Shaping a minibinder against a Cetraspora pellucida protein

The target is 24900_t:CDS:1, a protein from the fungus Cetraspora pellucida, or possibly one domain of it. Its binding site is a mostly helical surface where hydrophobic side chains lie among polar and charged ones.

Target sequence: MSDIENASSSKNKETDTASESSNDSNLETKKIILFDKIDKIHKSIENKENVDFDKTIEILKQVTDLTITDYNRVYNAQNETIDALKLINLNLACEVQYYKGCLFEELI

Starting binder, 79 residues: MRRAAADAEAIEEFRRLLATGDIEEVIRFFLSVAHGVLSGLDDPDIYDNYPAFRYGFEILLIALEYFERRREARARARA

The predicted pose of the binder on its target:
Amino acid sequence: MSDIENASSSKNKETDTASESSNDSNLETKKIILFDKIDKIHKSIENKENVDFDKTIEILKQVTDLTITDYNRVYNAQNETIDALKLINLNLACEVQYYKGCLFEELI
Amino acid sequence: MRRAAADAEAIEEFRRLLATGDIEEVIRFFLSVAHGVLSGLDDPDIYDNYPAFRYGFEILLIALEYFERRREARARARA
């Protein structure tokens, strides 16, 4: 008797979730993923395995990008703080150029 | 504009670590800093505690340049 008249057609739960609240959960999810990646590299070091430089750089870049994104989000609330950080970031970029020169000399 | 002795101490400590040449120790340090920065995201107290955030962020930028140069060198050697 498979003439199941399952007229349960009222299961139209395709309501438009017009809220974009997934952005905040996206930050939490990204933090969890990055923590897991960091732990994996720690385990590789403990096991004397080769450290994947590409993964290490990717992790550092993703943390930096996430930090910058969160700063931009706060920017409207604390413009004075954001302006100070931008100035420090510019000065740090200059210092990085100097340290790159020192590191290059040491690697030769 | 008191870049404070804390900033100078942090950079000096980082330079000393790089001078050891121990790549595993360098990576542990950068990941520890990245872990700290990551833990503080979305925390307004961290952003109000400007020196601690600036310390970690500055080190992350330096780390990125350091590892980019090493990745380039490794790619050239393998190509």

The binder meets this site mainly through helices 2 and 4, helped by the loop and helix 3 between them. All structures and binding outcomes here are computed predictions, not experimental measurements. Each step applies changes to the best design so far, called the parent sequence.

1. True or false: V37F/D42E would outperform the starting binder? Binder Val37 touches target Val63 and Thr67, while loop residue Asp42 meets target Leu27, Asp70 and Arg73. True, it is predicted to bind better, and both changes carry forward. Phe37 keeps only the Thr67 contact. Glu42 retains Leu27 and a backbone hydrogen bond to Asp70, loses the Arg73 salt bridge, and brings its charge near target Asp24 and Glu28 instead of Asp70. These contacts do not clearly explain the gain.

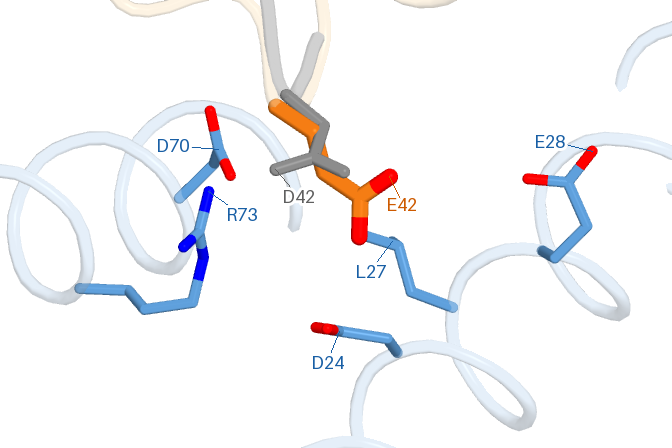
D42E with target Asp24, Leu27, Glu28, Asp70 and Arg73, showing the old side chain in gray, the new in orange and target residues in blue. Dashes in these pictures mark polar contacts in a single prediction; the discussion ignores those that don't recur across predictions.

2. Should L60I/L64E be considered a downgrade from the parent sequence? In binder helix 4, Leu60 only grazes the target, while Leu64 rests against target Leu60 and Lys61. Yes, a predicted downgrade, so the parent stays. Ile60 meets target Thr64, but Glu64 loses target Leu60. A charge beside that hydrophobic residue may be costly, though neither change is isolated.

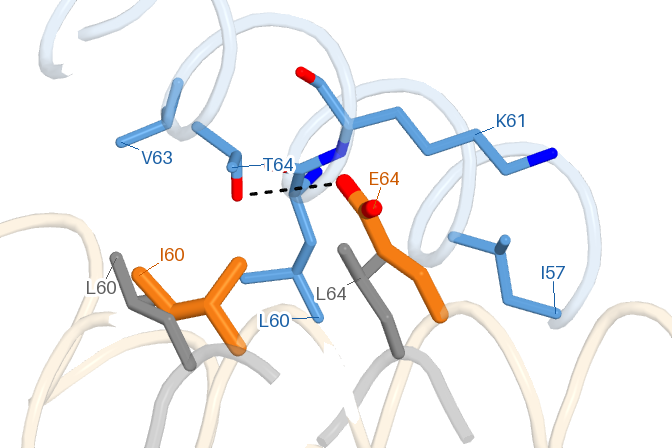
L60I/L64E with target Ile57, Leu60, Lys61, Val63 and Thr64.

3. Would L17A/E24D/I27A/F67L strengthen the binder's grip? Binder Leu17 has no steady contact, Glu24 touches target Ile45, Ile27 meets target Ile45, Val51 and Phe53, and Phe67 covers target Thr56, Ile57 and Leu60. No, predicted binding stays roughly level, and the parent is kept. The binder shifts, and Ala27 and Leu67 make less contact. A new hydrogen bond from Asp24 to the backbone of target Val51 may help compensate.

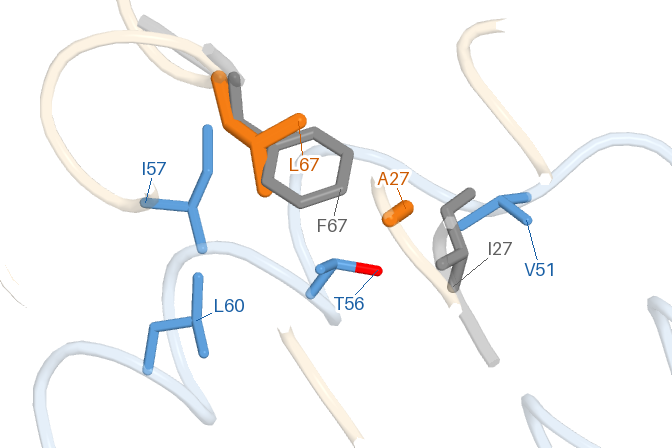
I27A/F67L with target Val51, Thr56, Ile57 and Leu60, the old binder laid onto the new pose.

4. Does L64I do anything to binding at all? Binder Leu64 lies against target Leu60 and Lys61. Yes, it greatly strengthens predicted binding and joins the parent sequence. Ile64 has the same partners, but the binder settles into a different position. Isoleucine remains hydrophobic while branching closer to the backbone, which may let the helices fit together better.

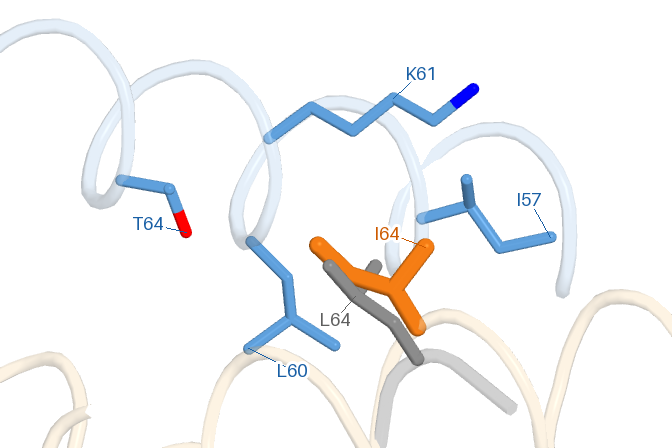
L64I with target Ile57, Leu60, Lys61 and Thr64, the old binder laid onto the new pose.

5. Weaker or stronger: the binder with A10V/R70L/R71N/R74D? Binder Ala10 has no steady contact; the helix 4 arginines all touch target Phe53, and Arg71 also meets target Ile57 and forms a salt bridge with Asp54. Much weaker, by prediction, so the changes are dropped. In a shifted pose, Leu70 keeps Phe53, Asn71 only hydrogen bonds to Asp54, and Asp74 disengages. Shorter side chains probably sacrifice both charge pairing and coverage of the aromatic ring.

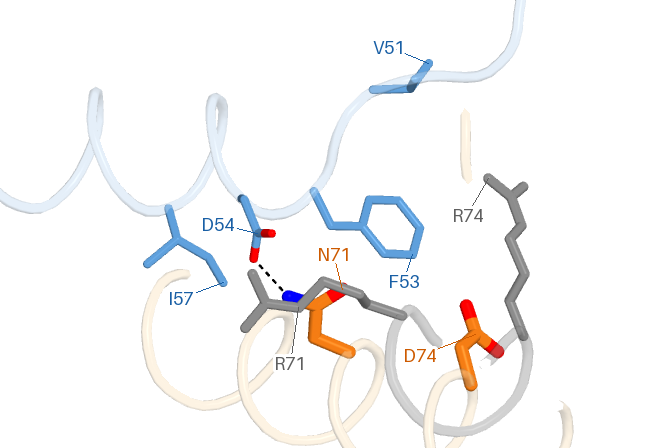
R71N/R74D with target Val51, Phe53, Asp54 and Ile57.

6. Does E24M/H35W/L61M/R71L gain or lose affinity? Binder Glu24 touches target Ile45, His35 meets target Phe35, Leu61 brushes target Thr64, and Arg71 pairs with target Asp54. It loses a great deal of predicted affinity and is set aside. Met24 and Trp35 broaden their contacts, while Leu71 keeps target Phe53 and Ile57 but cannot form the salt bridge. That loss is a plausible cause, though the other changes may contribute.

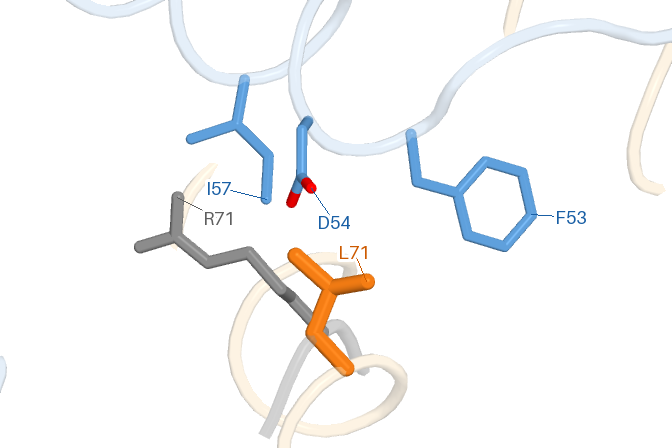
R71L with target Phe53, Asp54 and Ile57.

7. True or false: I23V/F29L would outperform the parent sequence? In binder helix 2, Ile23 touches target Phe53, and Phe29 has no steady partner on the target. False, it is predicted to do far worse, and the parent stands. Val23 still reaches Phe53, so the contacts explain little. Phe29 might support the binder's own fold.

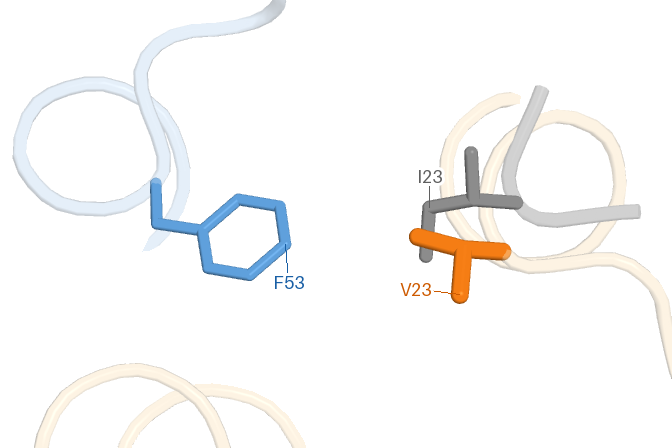
I23V with target Phe53.

8. Is F53L a downgrade? The binder's own Phe53, in helix 4, rests on target Thr67. Yes, a large predicted downgrade, and it is not kept. The variant cannot be placed reliably on the target, so its contacts are unknown. This lone change suggests that the aromatic ring supplies a size or shape that leucine cannot match.

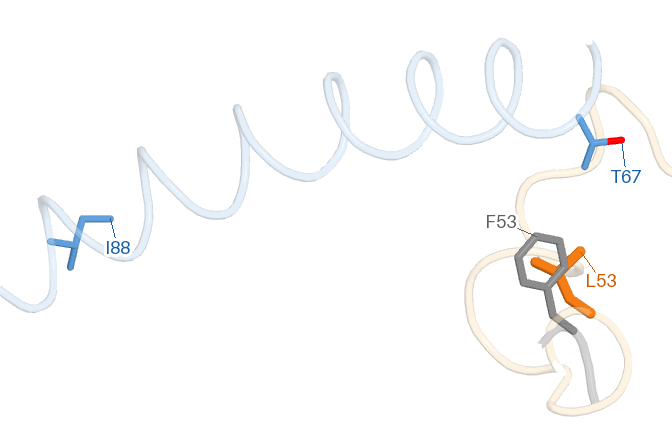
F53L with target Thr67 and Ile88.

9. Would L18Q/I23W/E24W/E68Q tighten the grip? Binder Leu18 has no steady contact, Ile23 touches target Phe53, Glu24 touches target Ile45, and Glu68 meets target Ile57 and pairs with Lys61. No, the modelled grip weakens sharply, and the parent remains. No dependable binding arrangement emerges. Adjacent tryptophans may crowd the interface, but their effect cannot be separated from the rest.

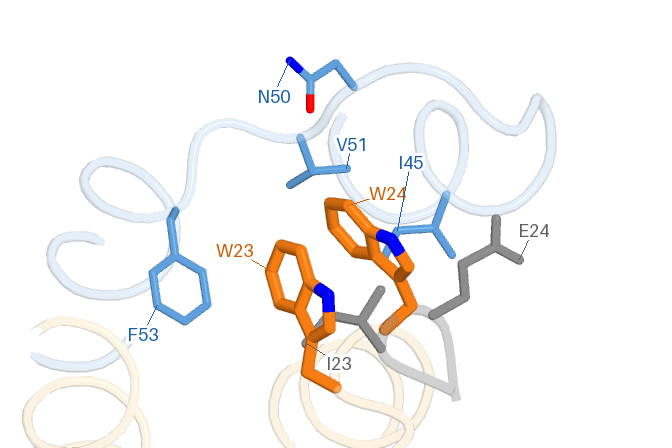
I23W/E24W with target Ile45, Asn50, Val51 and Phe53.

10. Does I11A/A34I/L38I/Y50R affect binding at all? Binder Ile11, Ala34 and Tyr50 touch target Tyr98, Val63 and Leu87 respectively, while Leu38 nestles among target Lys31, Leu34, Phe35 and Val63. Yes, it greatly weakens predicted binding and is discarded. The binder's placement becomes uncertain. Isoleucines at 34 and 38 may disturb a close fit around Val63, although the other changes could matter as much.

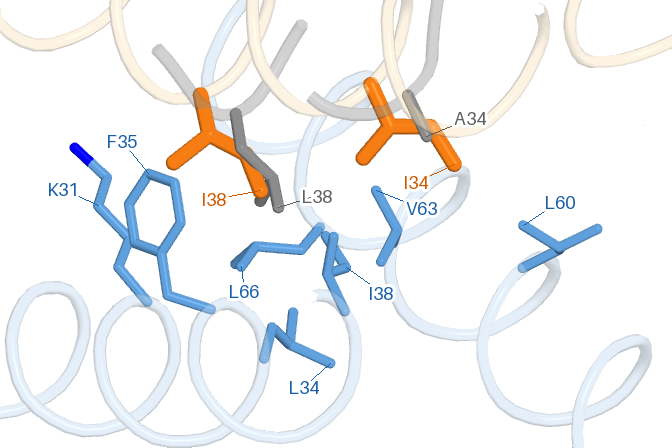
A34I/L38I with target Lys31, Leu34, Phe35, Ile38, Leu60, Val63 and Leu66.

11. Weaker or stronger: the binder with F30S/E68K/R70M/A79Q? Binder Phe30 skims target Leu60, Glu68 meets target Ile57 and pairs with Lys61, Arg70 touches target Phe53, and Ala79 has no steady contact. Stronger, by prediction, and this becomes the parent sequence. Ser30 still skims Leu60, Gln79 stays free, and Lys68 replaces the salt bridge with a like charge near Lys61. Met70 keeps Phe53, and its flexible nonpolar chain may suit the ring, but the contacts leave the gain largely unexplained.

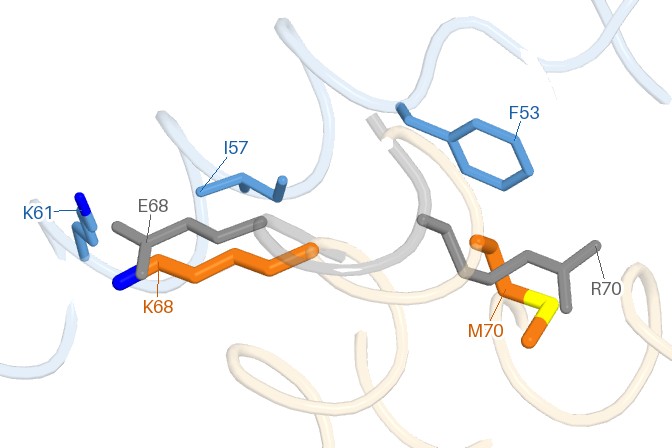
E68K/R70M with target Phe53, Ile57 and Lys61.

12. Does P44D gain or lose affinity? Binder Pro44, in helix 3, lightly brushes target Val74 and Gln78. It loses predicted affinity, so proline stays. Asp44 finds no steady partner, and the nearby binder loop rearranges: Leu41 trades target Asp70 for Thr67, and Glu42 loses target Leu27 and its hydrogen bond to Asp70. Proline's rigidity may help hold that loop in place.

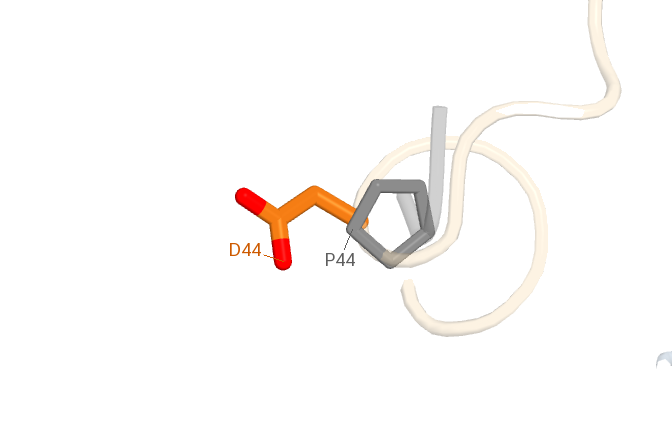
P44D, with the old binder laid onto the new pose and no target residue close enough to draw.

13. True or false: A63V would outperform the parent sequence? Binder Ala63, in helix 4, just reaches target Leu60. False, it is expected to fall far short and is dropped. Val63 presses more fully against Leu60, while binder Arg74 loses its hydrogen bond to the backbone of target Val51. The extra bulk may keep the helix from seating properly.

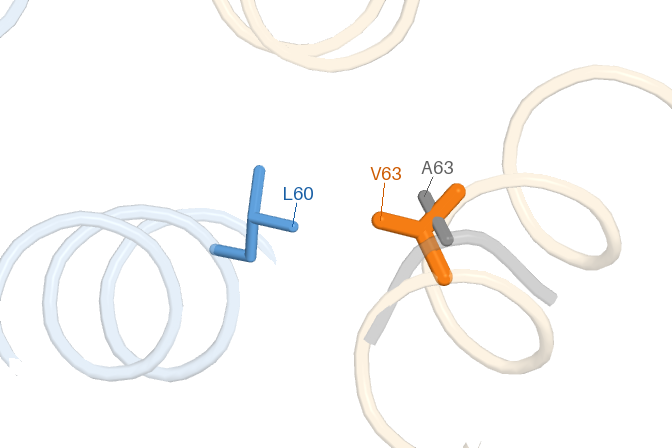
A63V with target Leu60.

14. Should I27W/A34V/S39F/L41H count as a downgrade? Binder Ile27 touches target Ile45 and Val51, Ala34 meets target Val63, Ser39 grazes target Phe35, and Leu41 lies among target Leu27, Lys31, Leu66 and Asp70. Yes, a severe predicted downgrade, leaving the parent in place. Trp27 gains contacts, including a hydrogen bond to target His42, Val34 keeps Val63, and Phe39 leans on Phe35. However, His41 nearly disengages, and binder Leu31, His35 and Leu38 lose contacts, suggesting that added bulk displaces useful packing.

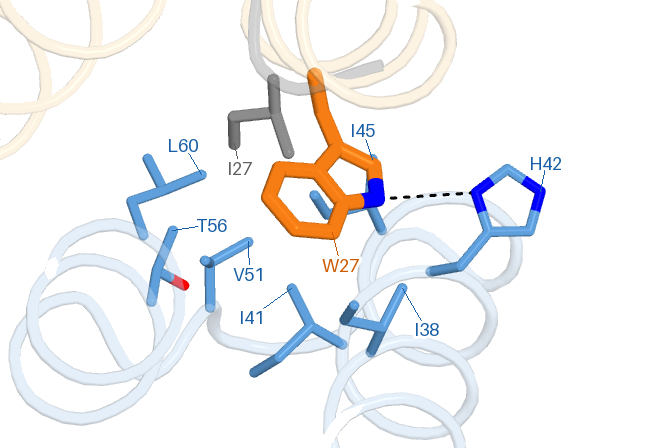
I27W with target Ile38, Ile41, His42, Ile45, Val51, Thr56 and Leu60.

15. Does D7T do anything to binding? Binder Asp7 lies in a loop near the start of the chain, with no steady target contact. Not really; it is predicted to be neutral and is not adopted. Thr7 also finds no partner, which probably explains the indifference.

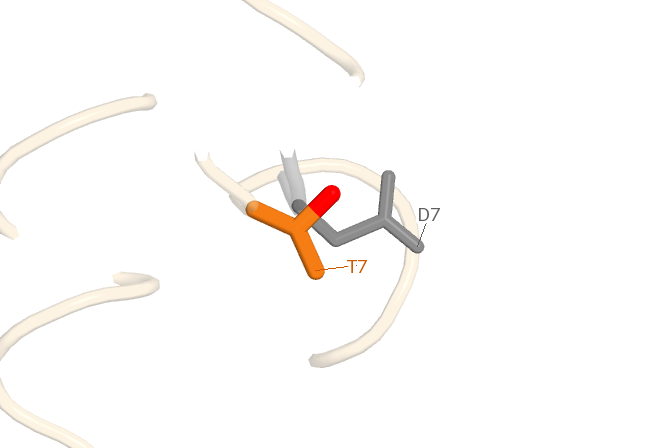
D7T, with no target residue close enough to draw.

16. Weaker or stronger: the binder with I23V/L41S/R54Y/I64N? Binder Ile23 touches target Phe53, Leu41 spans target Leu27, Lys31, Leu66 and Asp70, Arg54 has no steady contact, and Ile64 meets target Leu60 and Lys61. Far weaker in the prediction, so the parent holds. No trustworthy arrangement of the complex results. Putting small polar residues at the hydrophobic contact positions 41 and 64 is a likely cause, though neither change is tested alone.

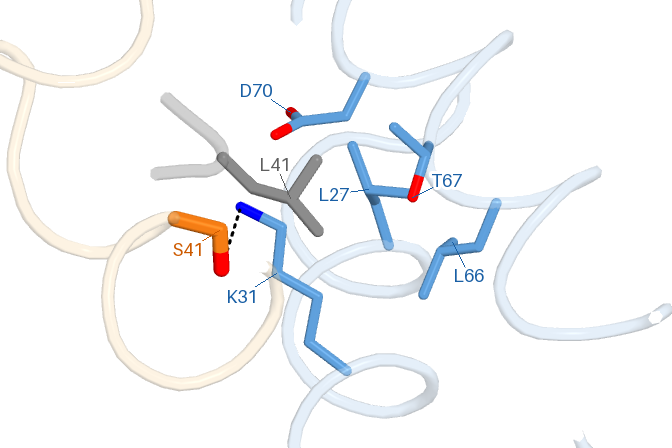
L41S with target Leu27, Lys31, Leu66, Thr67 and Asp70.

17. Does I23V alone gain or lose affinity? Binder Ile23 rests against target Phe53. Neither; predicted affinity is about the same, and the parent is retained. Val23 preserves the contact despite being smaller. This points toward F29L as the trouble in step 7, although the parent differs, and toward the accompanying changes in step 16.

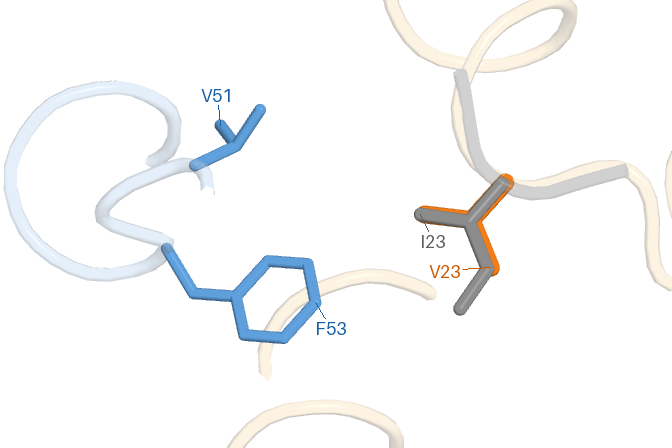
I23V with target Val51 and Phe53.

18. True or false: L60R would outperform the parent sequence? Binder Leu60 sits against target Thr64. False, it is predicted to underperform and is not kept. Arg60 reaches target Val63 and hydrogen bonds to Thr67, while binder Phe57 loses its own Thr67 contact. The new bond may not repay the cost of partly burying a charge and disturbing that ring.

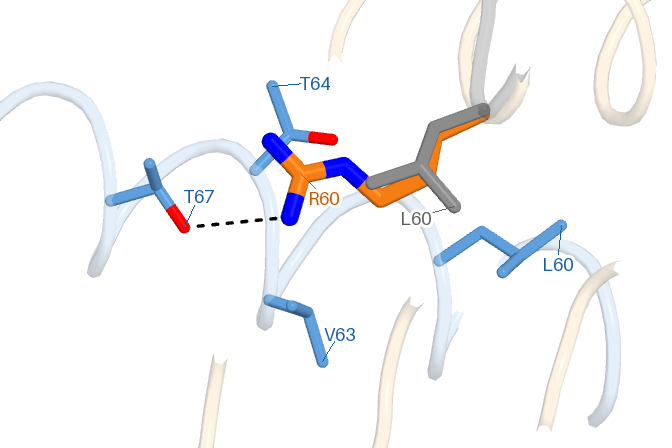
L60R with target Leu60, Val63, Thr64 and Thr67.

The best design overall comes from step 11 and carries F30S/V37F/D42E/L64I/E68K/R70M/A79Q. It is predicted to bind far better than the starting binder, with a confidently modelled interface.

Final sequence: MRRAAADAEAIEEFRRLLATGDIEEVIRFSLSVAHGFLSGLEDPDIYDNYPAFRYGFEILLIAIEYFKRMREARARARQ

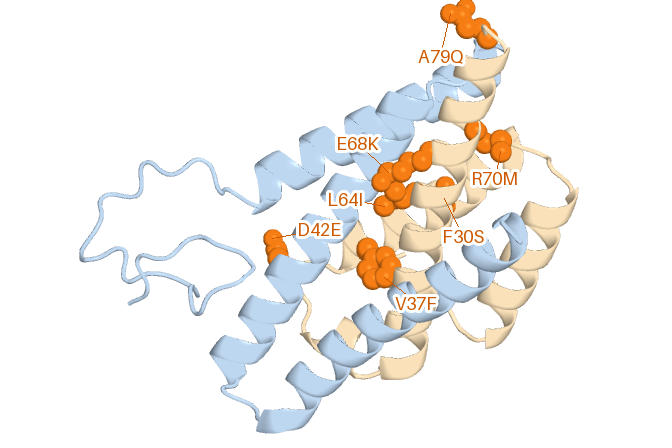
The whole final complex, with the target pale blue, the binder pale orange and side chains that differ from the start as orange spheres.

For this target, the predictions favor a closely fitted, largely hydrophobic face. On binder helix 2, Ile27, Leu31 and Leu38 cover the target's nonpolar residues from Leu34 to Val51, and position 23 accepts isoleucine or valine. On helix 4, the clearest preferences are isoleucine at 64, small alanine at 63, aromatic phenylalanine at 53, and leucine over arginine at 60. Binder Phe37, Tyr47, Phe57 and Phe67 extend the interface, while hydrophobic Leu41 and rigid Pro44 appear to secure the loop.

Around target Phe53 and Asp54, the predictions favor long side chains: binder Met70, Arg71 with its salt bridge, and Arg74, though this evidence comes from grouped changes. Also in groups, they disfavor polar replacements at binder positions 41 and 64, several bulky additions to helix 2, and leucine in place of Phe29. Extra contacts alone are a poor guide, since several variants gain them while losing predicted affinity.